# A nanobody against a thioesterase domain-containing protein

Target (a thioesterase domain-containing protein, possibly one domain of it): MIHLRKEVTPEYLNGLGKEFLPELLNVEIVSLEEGRLTGSMEISHFHMAPNGYLHAASIIALADTCCGYGTAAHLPEGALGFTTIELKSNHLSTQRDGKILCVSTAQHIGRTTQVWDAIVTSAETGKKIAMFRCTQMILWPKN

Starting nanobody: QVQLVESGGGLVQPGRSLRLSCAASGYSISGYTMAWYRQAPGKQRELVASIIADGSSSYADSVKGRFTISRDNGKNTVYLQMNSLKPEDTAVYYCNVIWAFYWGQGTQVTVSS

Predicted complex (target, then binder):
Amino acid sequence: MIHLRKEVTPEYLNGLGKEFLPELLNVEIVSLEEGRLTGSMEISHFHMAPNGYLHAASIIALADTCCGYGTAAHLPEGALGFTTIELKSNHLSTQRDGKILCVSTAQHIGRTTQVWDAIVTSAETGKKIAMFRCTQMILWPKN
Amino acid sequence: QVQLVESGGGLVQPGRSLRLSCAASGYSISGYTMAWYRQAPGKQRELVASIIADGSSSYADSVKGRFTISRDNGKNTVYLQMNSLKPEDTAVYYCNVIWAFYWGQGTQVTVSS
């Protein structure tokens, strides 16, 4: 049975993102528990598409980070890492400012693949912004 | 089997330098993000520096400007150059692939007068 790795914390994950895309896009990991991770993103004008609403890719960056970090926190012993092989996002509403939240949940934690869902909501209203799923391939040492 | 062996630690006075080495076996480090961590007595293990496959590096705020991570993929080895050492840098230093659990014994760095 693959479980949450005890040395992985929100502080550890936020440290990994420094000087990379999560930091650039204001993604912060808030909490982590078995099969579940919560992150946030404070919206700035750099998250916007030219039409003045959140760029879909900004929302995807939050969800993908929360799912990927969920996978990292649940890597099987002996694995070297993971890579995303598929993602899908359905965008249900938008937001121009403030903060959005993402909760990712594990749907499948296997030796060779993991599947994670994420729901993105407004921190201010609770309105559902997006539904997201990704499939991670687990990377193992070669023979 | 995957194995990472740290070396190069020692006792040094504040302001001096040390260079740590991490020899990997059982896989090629090429293509993977490698990292240095440290653990001081009574504290959690913390990420110190990371280096991705193209050589781009990232550092914890406490060591930025003083420490340099590098890699030699041909020797399957990762390095940590530690300059201007402070007593606060005293810890056991470990290397790893960024996502994995291949902790060795580490190498002790002690900075004191």

The site combined helical residues, including Y12, L16, Y69 and A72, with the strand residues L80, G81 and L139 and several loops. The starting nanobody's CDR3 lay against target R5, the helices and L80. Its CDR1 faced L80 and L139, and its CDR2 faced the K18–F20 loop. From the framework, binder Y37 hydrogen-bonded to target Y12, while D61 and K64 formed salt bridges with target K18 and E19.

All structures here were computed, and each outcome reflects a prediction about the interface rather than a measured affinity. Residues are numbered sequentially along each chain, not by an antibody scheme. Every mutation was in the binder.

## CDR2 and the flanks of CDR3

Round 1 introduced S50L and S58T in CDR2, and predicted affinity increased. Binder S50 had only grazed target F20, whereas leucine packed against the ring. T58 kept the serine's contacts with target E19 and F20 but lost its hydrogen bond to the K18 backbone. In CDR3, A100 gained target L80 and F101 gained V8 and Y12, while W99 left L75. Better nonpolar cover for F20 was a plausible cause, though the mutations were not tested separately. Both entered the running best.

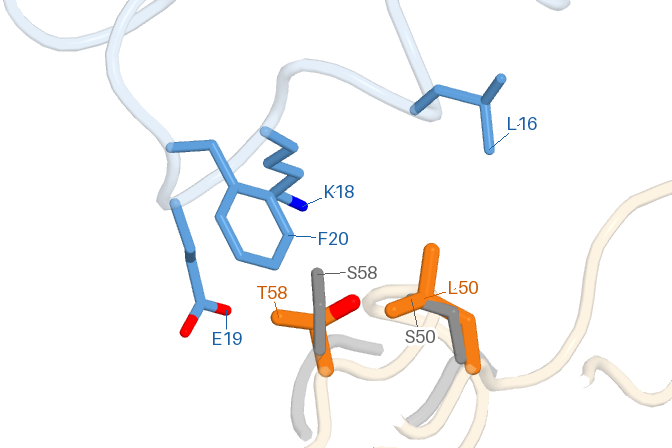
S50L and S58T near target L16, K18, E19 and F20, with old side chains in gray, new ones in orange and target residues in blue. In every panel, a dashed line is a polar contact in that particular model; the text counts only contacts that most of the models share.

Round 2 combined T58D, I98P and Y102L, giving a far poorer predicted binder that was discarded. The variant could not be placed reliably on the target, so only the old contacts offered clues. Aspartate put a negative charge where T58 had touched target E19. Proline, with its constrained backbone and missing amide hydrogen, replaced a residue whose main chain bonded to target Y12. Leucine could not reproduce Y102's side-chain hydrogen bond to the target G78 backbone. Any of these could have contributed.

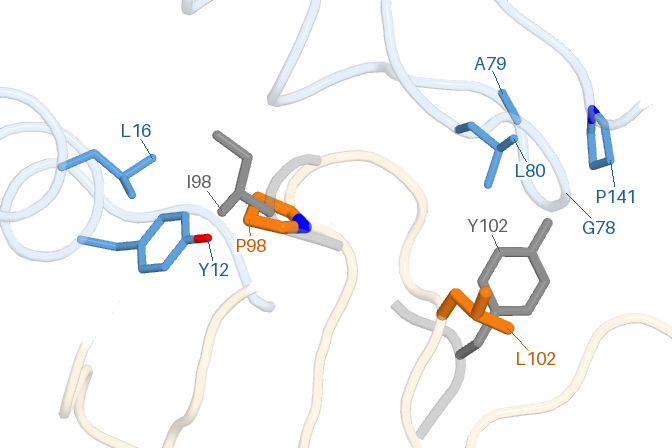
I98P and Y102L, laid onto the earlier design's pose, with target Y12, L16, G78 and L80.

In round 3, I52V, F101W and Y102M were predicted to weaken binding greatly, and none was kept. V52 still touched target F20. The larger W101 retained target R5 but exchanged E7, V8 and Y12 for P76 and E77. M102 only brushed target G78, without tyrosine's hydrogen bond, and binder I98 lost its backbone bond to Y12. The pattern suggested that CDR3 had loosened on both sides.

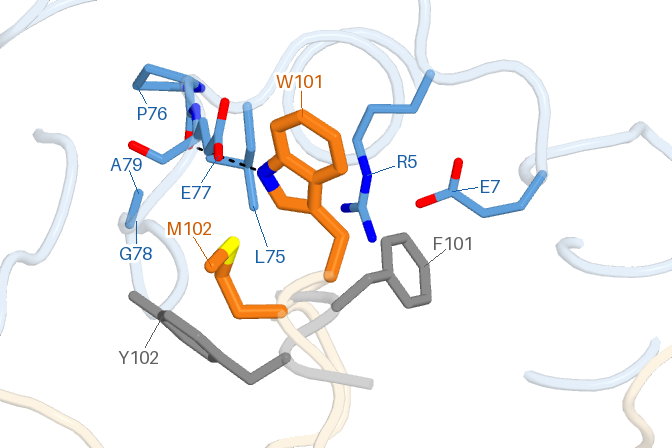
F101W and Y102M beside target R5, E7, P76, E77 and G78.

Round 4 tested D54G alone, and the design was predicted to bind better. Neither residue at this CDR2 position made a lasting contact with the target, so direct contacts did not explain the gain. Glycine may have eased the loop's turn, or removing the charge may have helped. In CDR3, A100 traded packing on target L80 for a backbone hydrogen bond to R5, and F101 moved from V8 and Y12 to P76 and E77. G54 joined the running best.

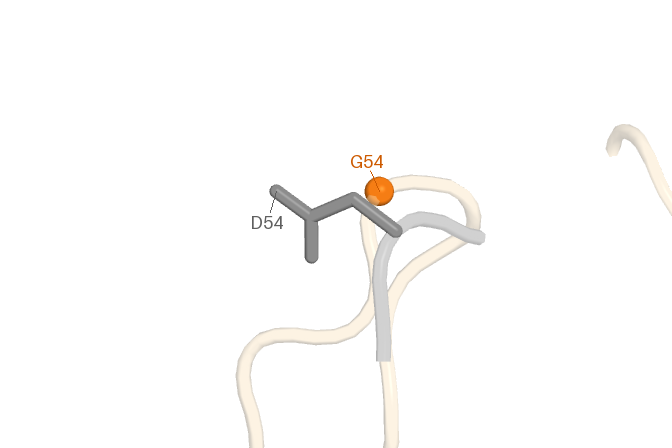
D54G, with no target residue near enough to be drawn.

## The L80 and L139 surface

With Y32Q and Y59H in round 5, predicted affinity decreased sharply, and the running best stood. In CDR1, Q32 still touched target L80, as tyrosine had. In CDR2, H59 lost the tyrosine's marginal contact with target E19. CDR3 even gained packing on target L16 and L75, so the contacts did little to explain so large a drop. A flexible, polar glutamine may have covered L80 less well than an aromatic ring, but Y59H could not be excluded as the cause.

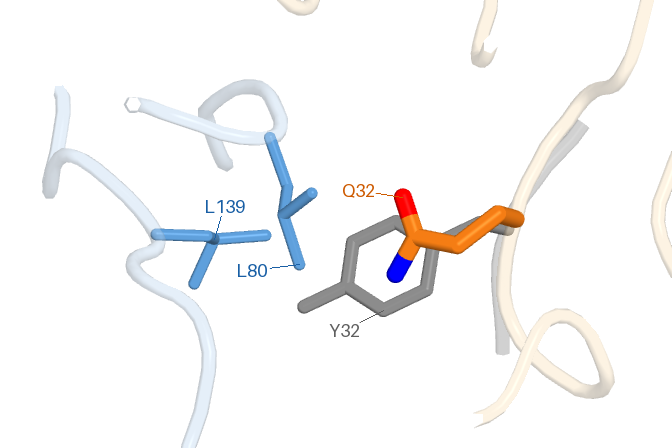
Y32Q beside target L80 and L139.

Round 6 brought G26I, T58I and Y102F, which were predicted to bind much worse and were dropped. I26 lost glycine's faint contacts with target P141 and K142, while I58 kept E19 and F20. F102 packed on target G78 and L80 as before, but lacked the hydroxyl that had bonded to the G78 backbone. Binder W99 and A100 also lost their backbone bonds to target R5. These polar losses may have mattered, as may the reduced freedom of CDR1 without its glycine.

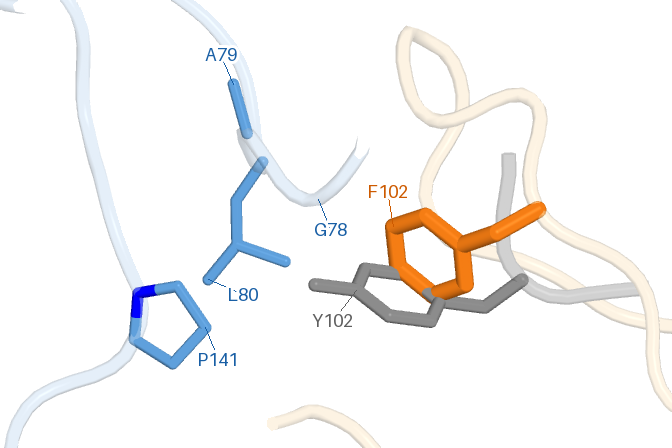
Y102F with target G78, A79, L80 and P141.

S28L and Y32W, both in CDR1, left predicted affinity essentially unchanged in round 7. Position 28 had no stable target contact as either residue. The broader ring of W32 reached target L139 as well as L80. Elsewhere, Y102 gained a hydrogen bond to the target A79 backbone, A100 lost its bond to R5, and F101 returned to V8 and Y12. Gains and losses may have cancelled, and the pair was not carried forward.

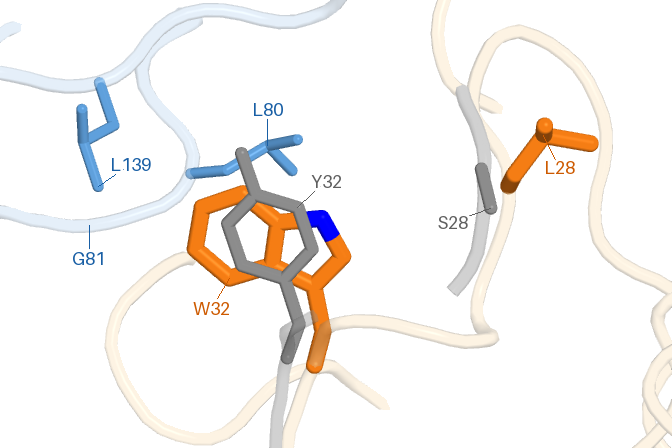
S28L and Y32W, with target L80, G81 and L139.

Round 8 combined Y32W with S57A and V97Y and yielded a better predicted binder. W32 again spanned target L80 and L139. Y97, at the base of CDR3, packed on L80 as valine had, and position 57 in CDR2 stayed clear of the target. Binder Y27 gained target P141 and W99 gained L75, although the backbone bonds from W99 and A100 to R5 were lost. Wider aromatic cover of the leucines may have helped, but round 7 cautioned against crediting tryptophan alone. All three mutations passed into the running best.

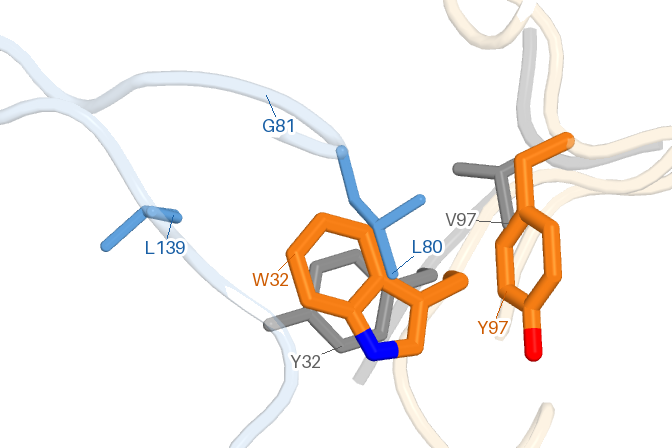
Y32W and V97Y with target L80, G81 and L139.

## CDR3 between Y12 and L80

Round 9 made Y97Q and F101L, and the variant was predicted to bind about as well as the running best, which was retained. Q97 replaced packing on target L80 with a hydrogen bond to its backbone. The smaller L101 kept target Y12 but gave up R5, E7 and V8. Binder W99 regained its bond to R5 while leaving Y12 and L75. Neither aromatic ring appeared indispensable, at least with both replaced together.

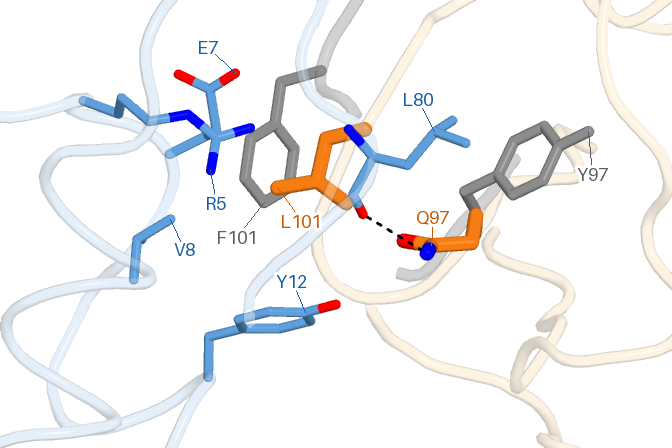
Y97Q and F101L with target R5, E7, V8, Y12 and L80.

Predicted affinity decreased in round 10 with I52V, T58V and I98L, so they were set aside. The two valines preserved the CDR2 contacts, V52 with target F20 and V58 with E19 and F20. L98 packed on target L16 but lacked isoleucine's backbone bond to Y12. Neighbouring W99 also left Y12, gaining G81 and F82. Isoleucine branches closer to the main chain than leucine does, which may have helped hold the loop in place, though the valines could have shared the blame.

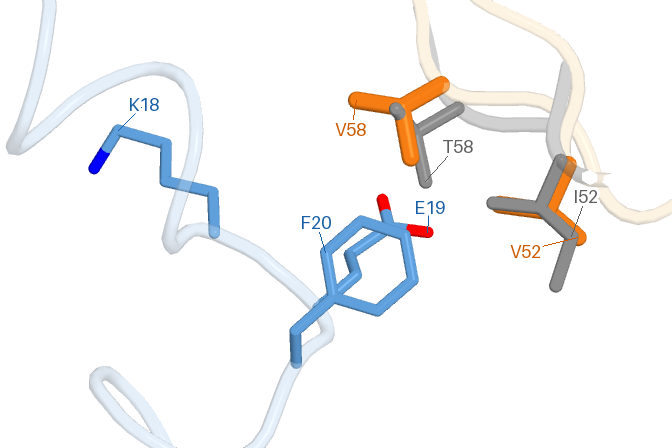
I52V and T58V beside target K18, E19 and F20.

Round 11 paired the reversions W32Y and Y97V with I98F, and this set was predicted to weaken binding severely. Y32 kept target L80 but lost L139, and V97 scarcely reached L80. Like leucine before it, F98 touched target L16 without the backbone bond to Y12. Binder Y27, I52 and W99 lost target P141, F20 and Y12 respectively, and binder D61 came close to the like-charged E19. The disturbance thus reached all three CDRs, and the running best was unchanged.

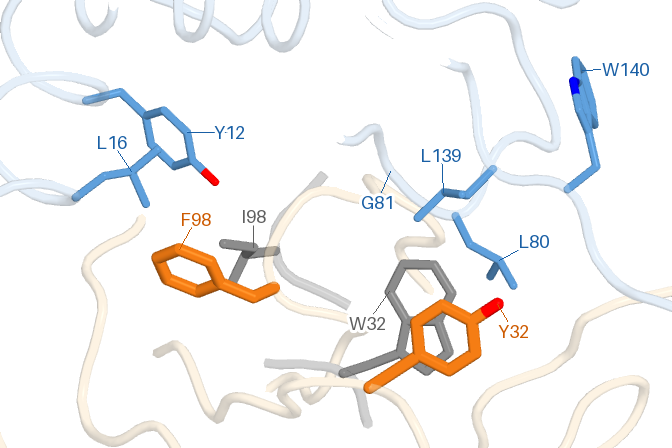
W32Y and I98F with target Y12, L16, L80 and L139.

## The E77 loop and the target's C-terminus

S28L, Y97A and Y102Q were predicted to strengthen binding in round 12. Y102 had by then no consistent target contact, whereas Q102 hydrogen-bonded to target E77, a suitable partner for its amide. L28, unlike the serine it replaced, packed on target N143 and made a main-chain hydrogen bond with the K142 backbone. A97 only skimmed target L80, but binder W99 now packed there, and W32 extended to W140 and P141. Since L28 had made no such contacts in round 7, they seemed to depend on context, perhaps on room freed by the small alanine. This variant became the running best.

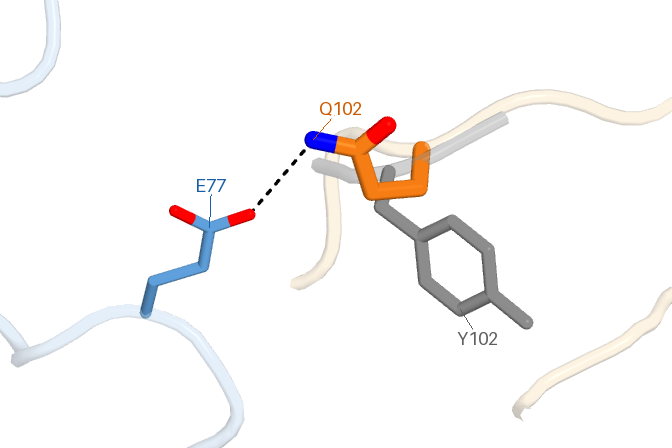
Y102Q beside target E77.

## The CDR3 tip and the helices

Round 13 tested I98F by itself, and predicted affinity fell steeply. Isoleucine had packed on target L16 while its backbone bonded to Y12, but with phenylalanine no dependable pose emerged. Here the loss belonged to a single mutation. Together with the proline and leucine variants, it suggested that the position needed isoleucine's particular shape, beyond mere hydrophobicity. I98 stayed.

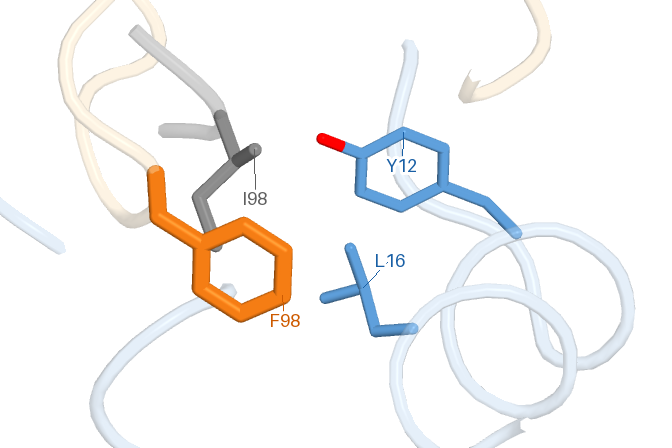
I98F beside target Y12 and L16.

G26D, W99I and A100W made a much poorer predicted binder in round 14 and were not adopted. Again the complex could not be modelled with confidence. Binder W99 had packed against target Y12, L13, L16, A72, L75 and L80, with its backbone bonded to R5, and isoleucine was probably too small to fill that space. G26 had only brushed target N143, and A100 had brushed R5 and L80, so added charge or bulk at those positions might also have interfered.

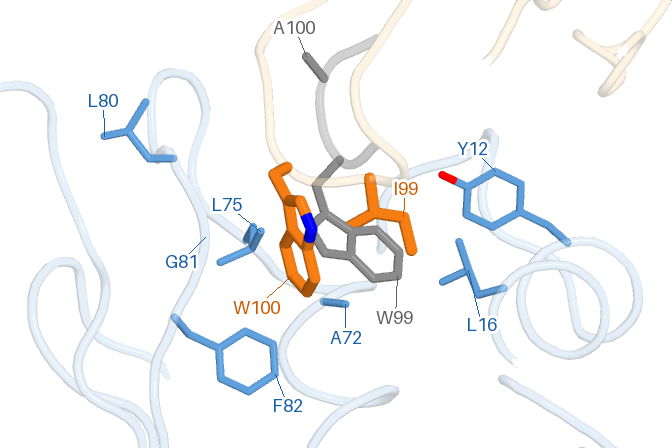
W99I and A100W among target Y12, L16, A72, L75 and L80.

Round 15 introduced Y27K, L28F and W99Y, and the variant was predicted to bind far worse. The nanobody shifted on the target. K27 formed a salt bridge with target E77 in place of packing on L80 and P141, and F28 lost K142 and N143. Y99 kept target A72 and L75 and touched G81, but lost Y12, L13, L16, L80 and the bond to R5. Binder W32 also left L139, W140 and P141. New contacts, including binder N96 and W103 with target Y12, evidently did not compensate, and the mutations were discarded.

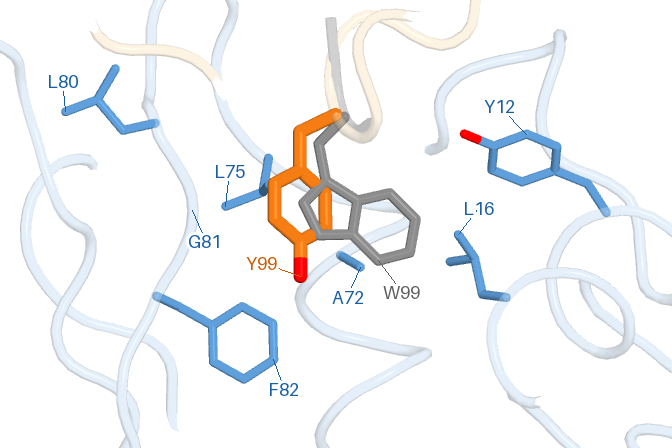
W99Y among target Y12, L16, A72, L75, L80 and G81.

## What the target asks of a binder

The best design overall came from round 12 and was a far better predicted binder than the start, with a confidently modelled interface. It carried S28L, Y32W, S50L, D54G, S57A, S58T, V97A and Y102Q.

Final nanobody: QVQLVESGGGLVQPGRSLRLSCAASGYLISGWTMAWYRQAPGKQRELVALIIAGGSATYADSVKGRFTISRDNGKNTVYLQMNSLKPEDTAVYYCNAIWAFQWGQGTQVTVSS

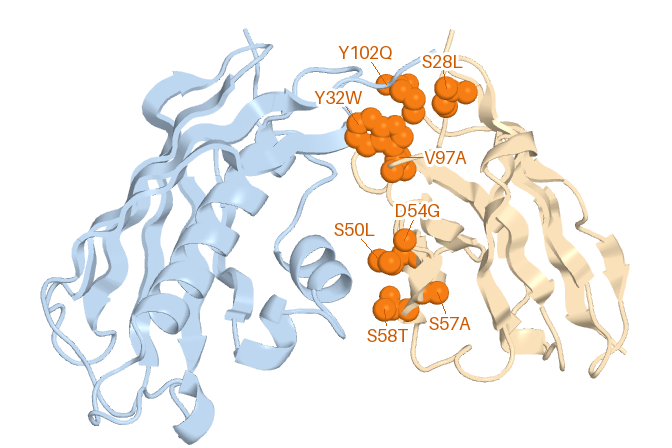
The whole final complex, with the target in pale blue, the binder in pale orange and side chains that differ from the start as orange spheres.

The predictions favored a CDR3 built around I98 and W99, with isoleucine against target L16, its backbone bonded to Y12, and tryptophan filling the hydrophobic space between the helices and L80. Beside them, position 101 accepted phenylalanine or leucine near target Y12, position 97 tolerated varied side chains, and glutamine at 102 offered a polar partner to E77.

In CDR1, they favored the aromatic Y27 and W32 over target L80 and the L139–P141 stretch, with L28 at the C-terminus. In CDR2, they favored nonpolar L50 and I52 on target F20, threonine at 58 and glycine at 54. Framework Y37 and K64 kept their bonds to target Y12 and E19 but were never varied.

The clearest thing to avoid was phenylalanine at 98. Other replacements of I98, smaller residues at 99, loss of G26, valine at 52 and nonpolar substitutes at 58 or 102 also accompanied weaker predicted binding, though always alongside other mutations.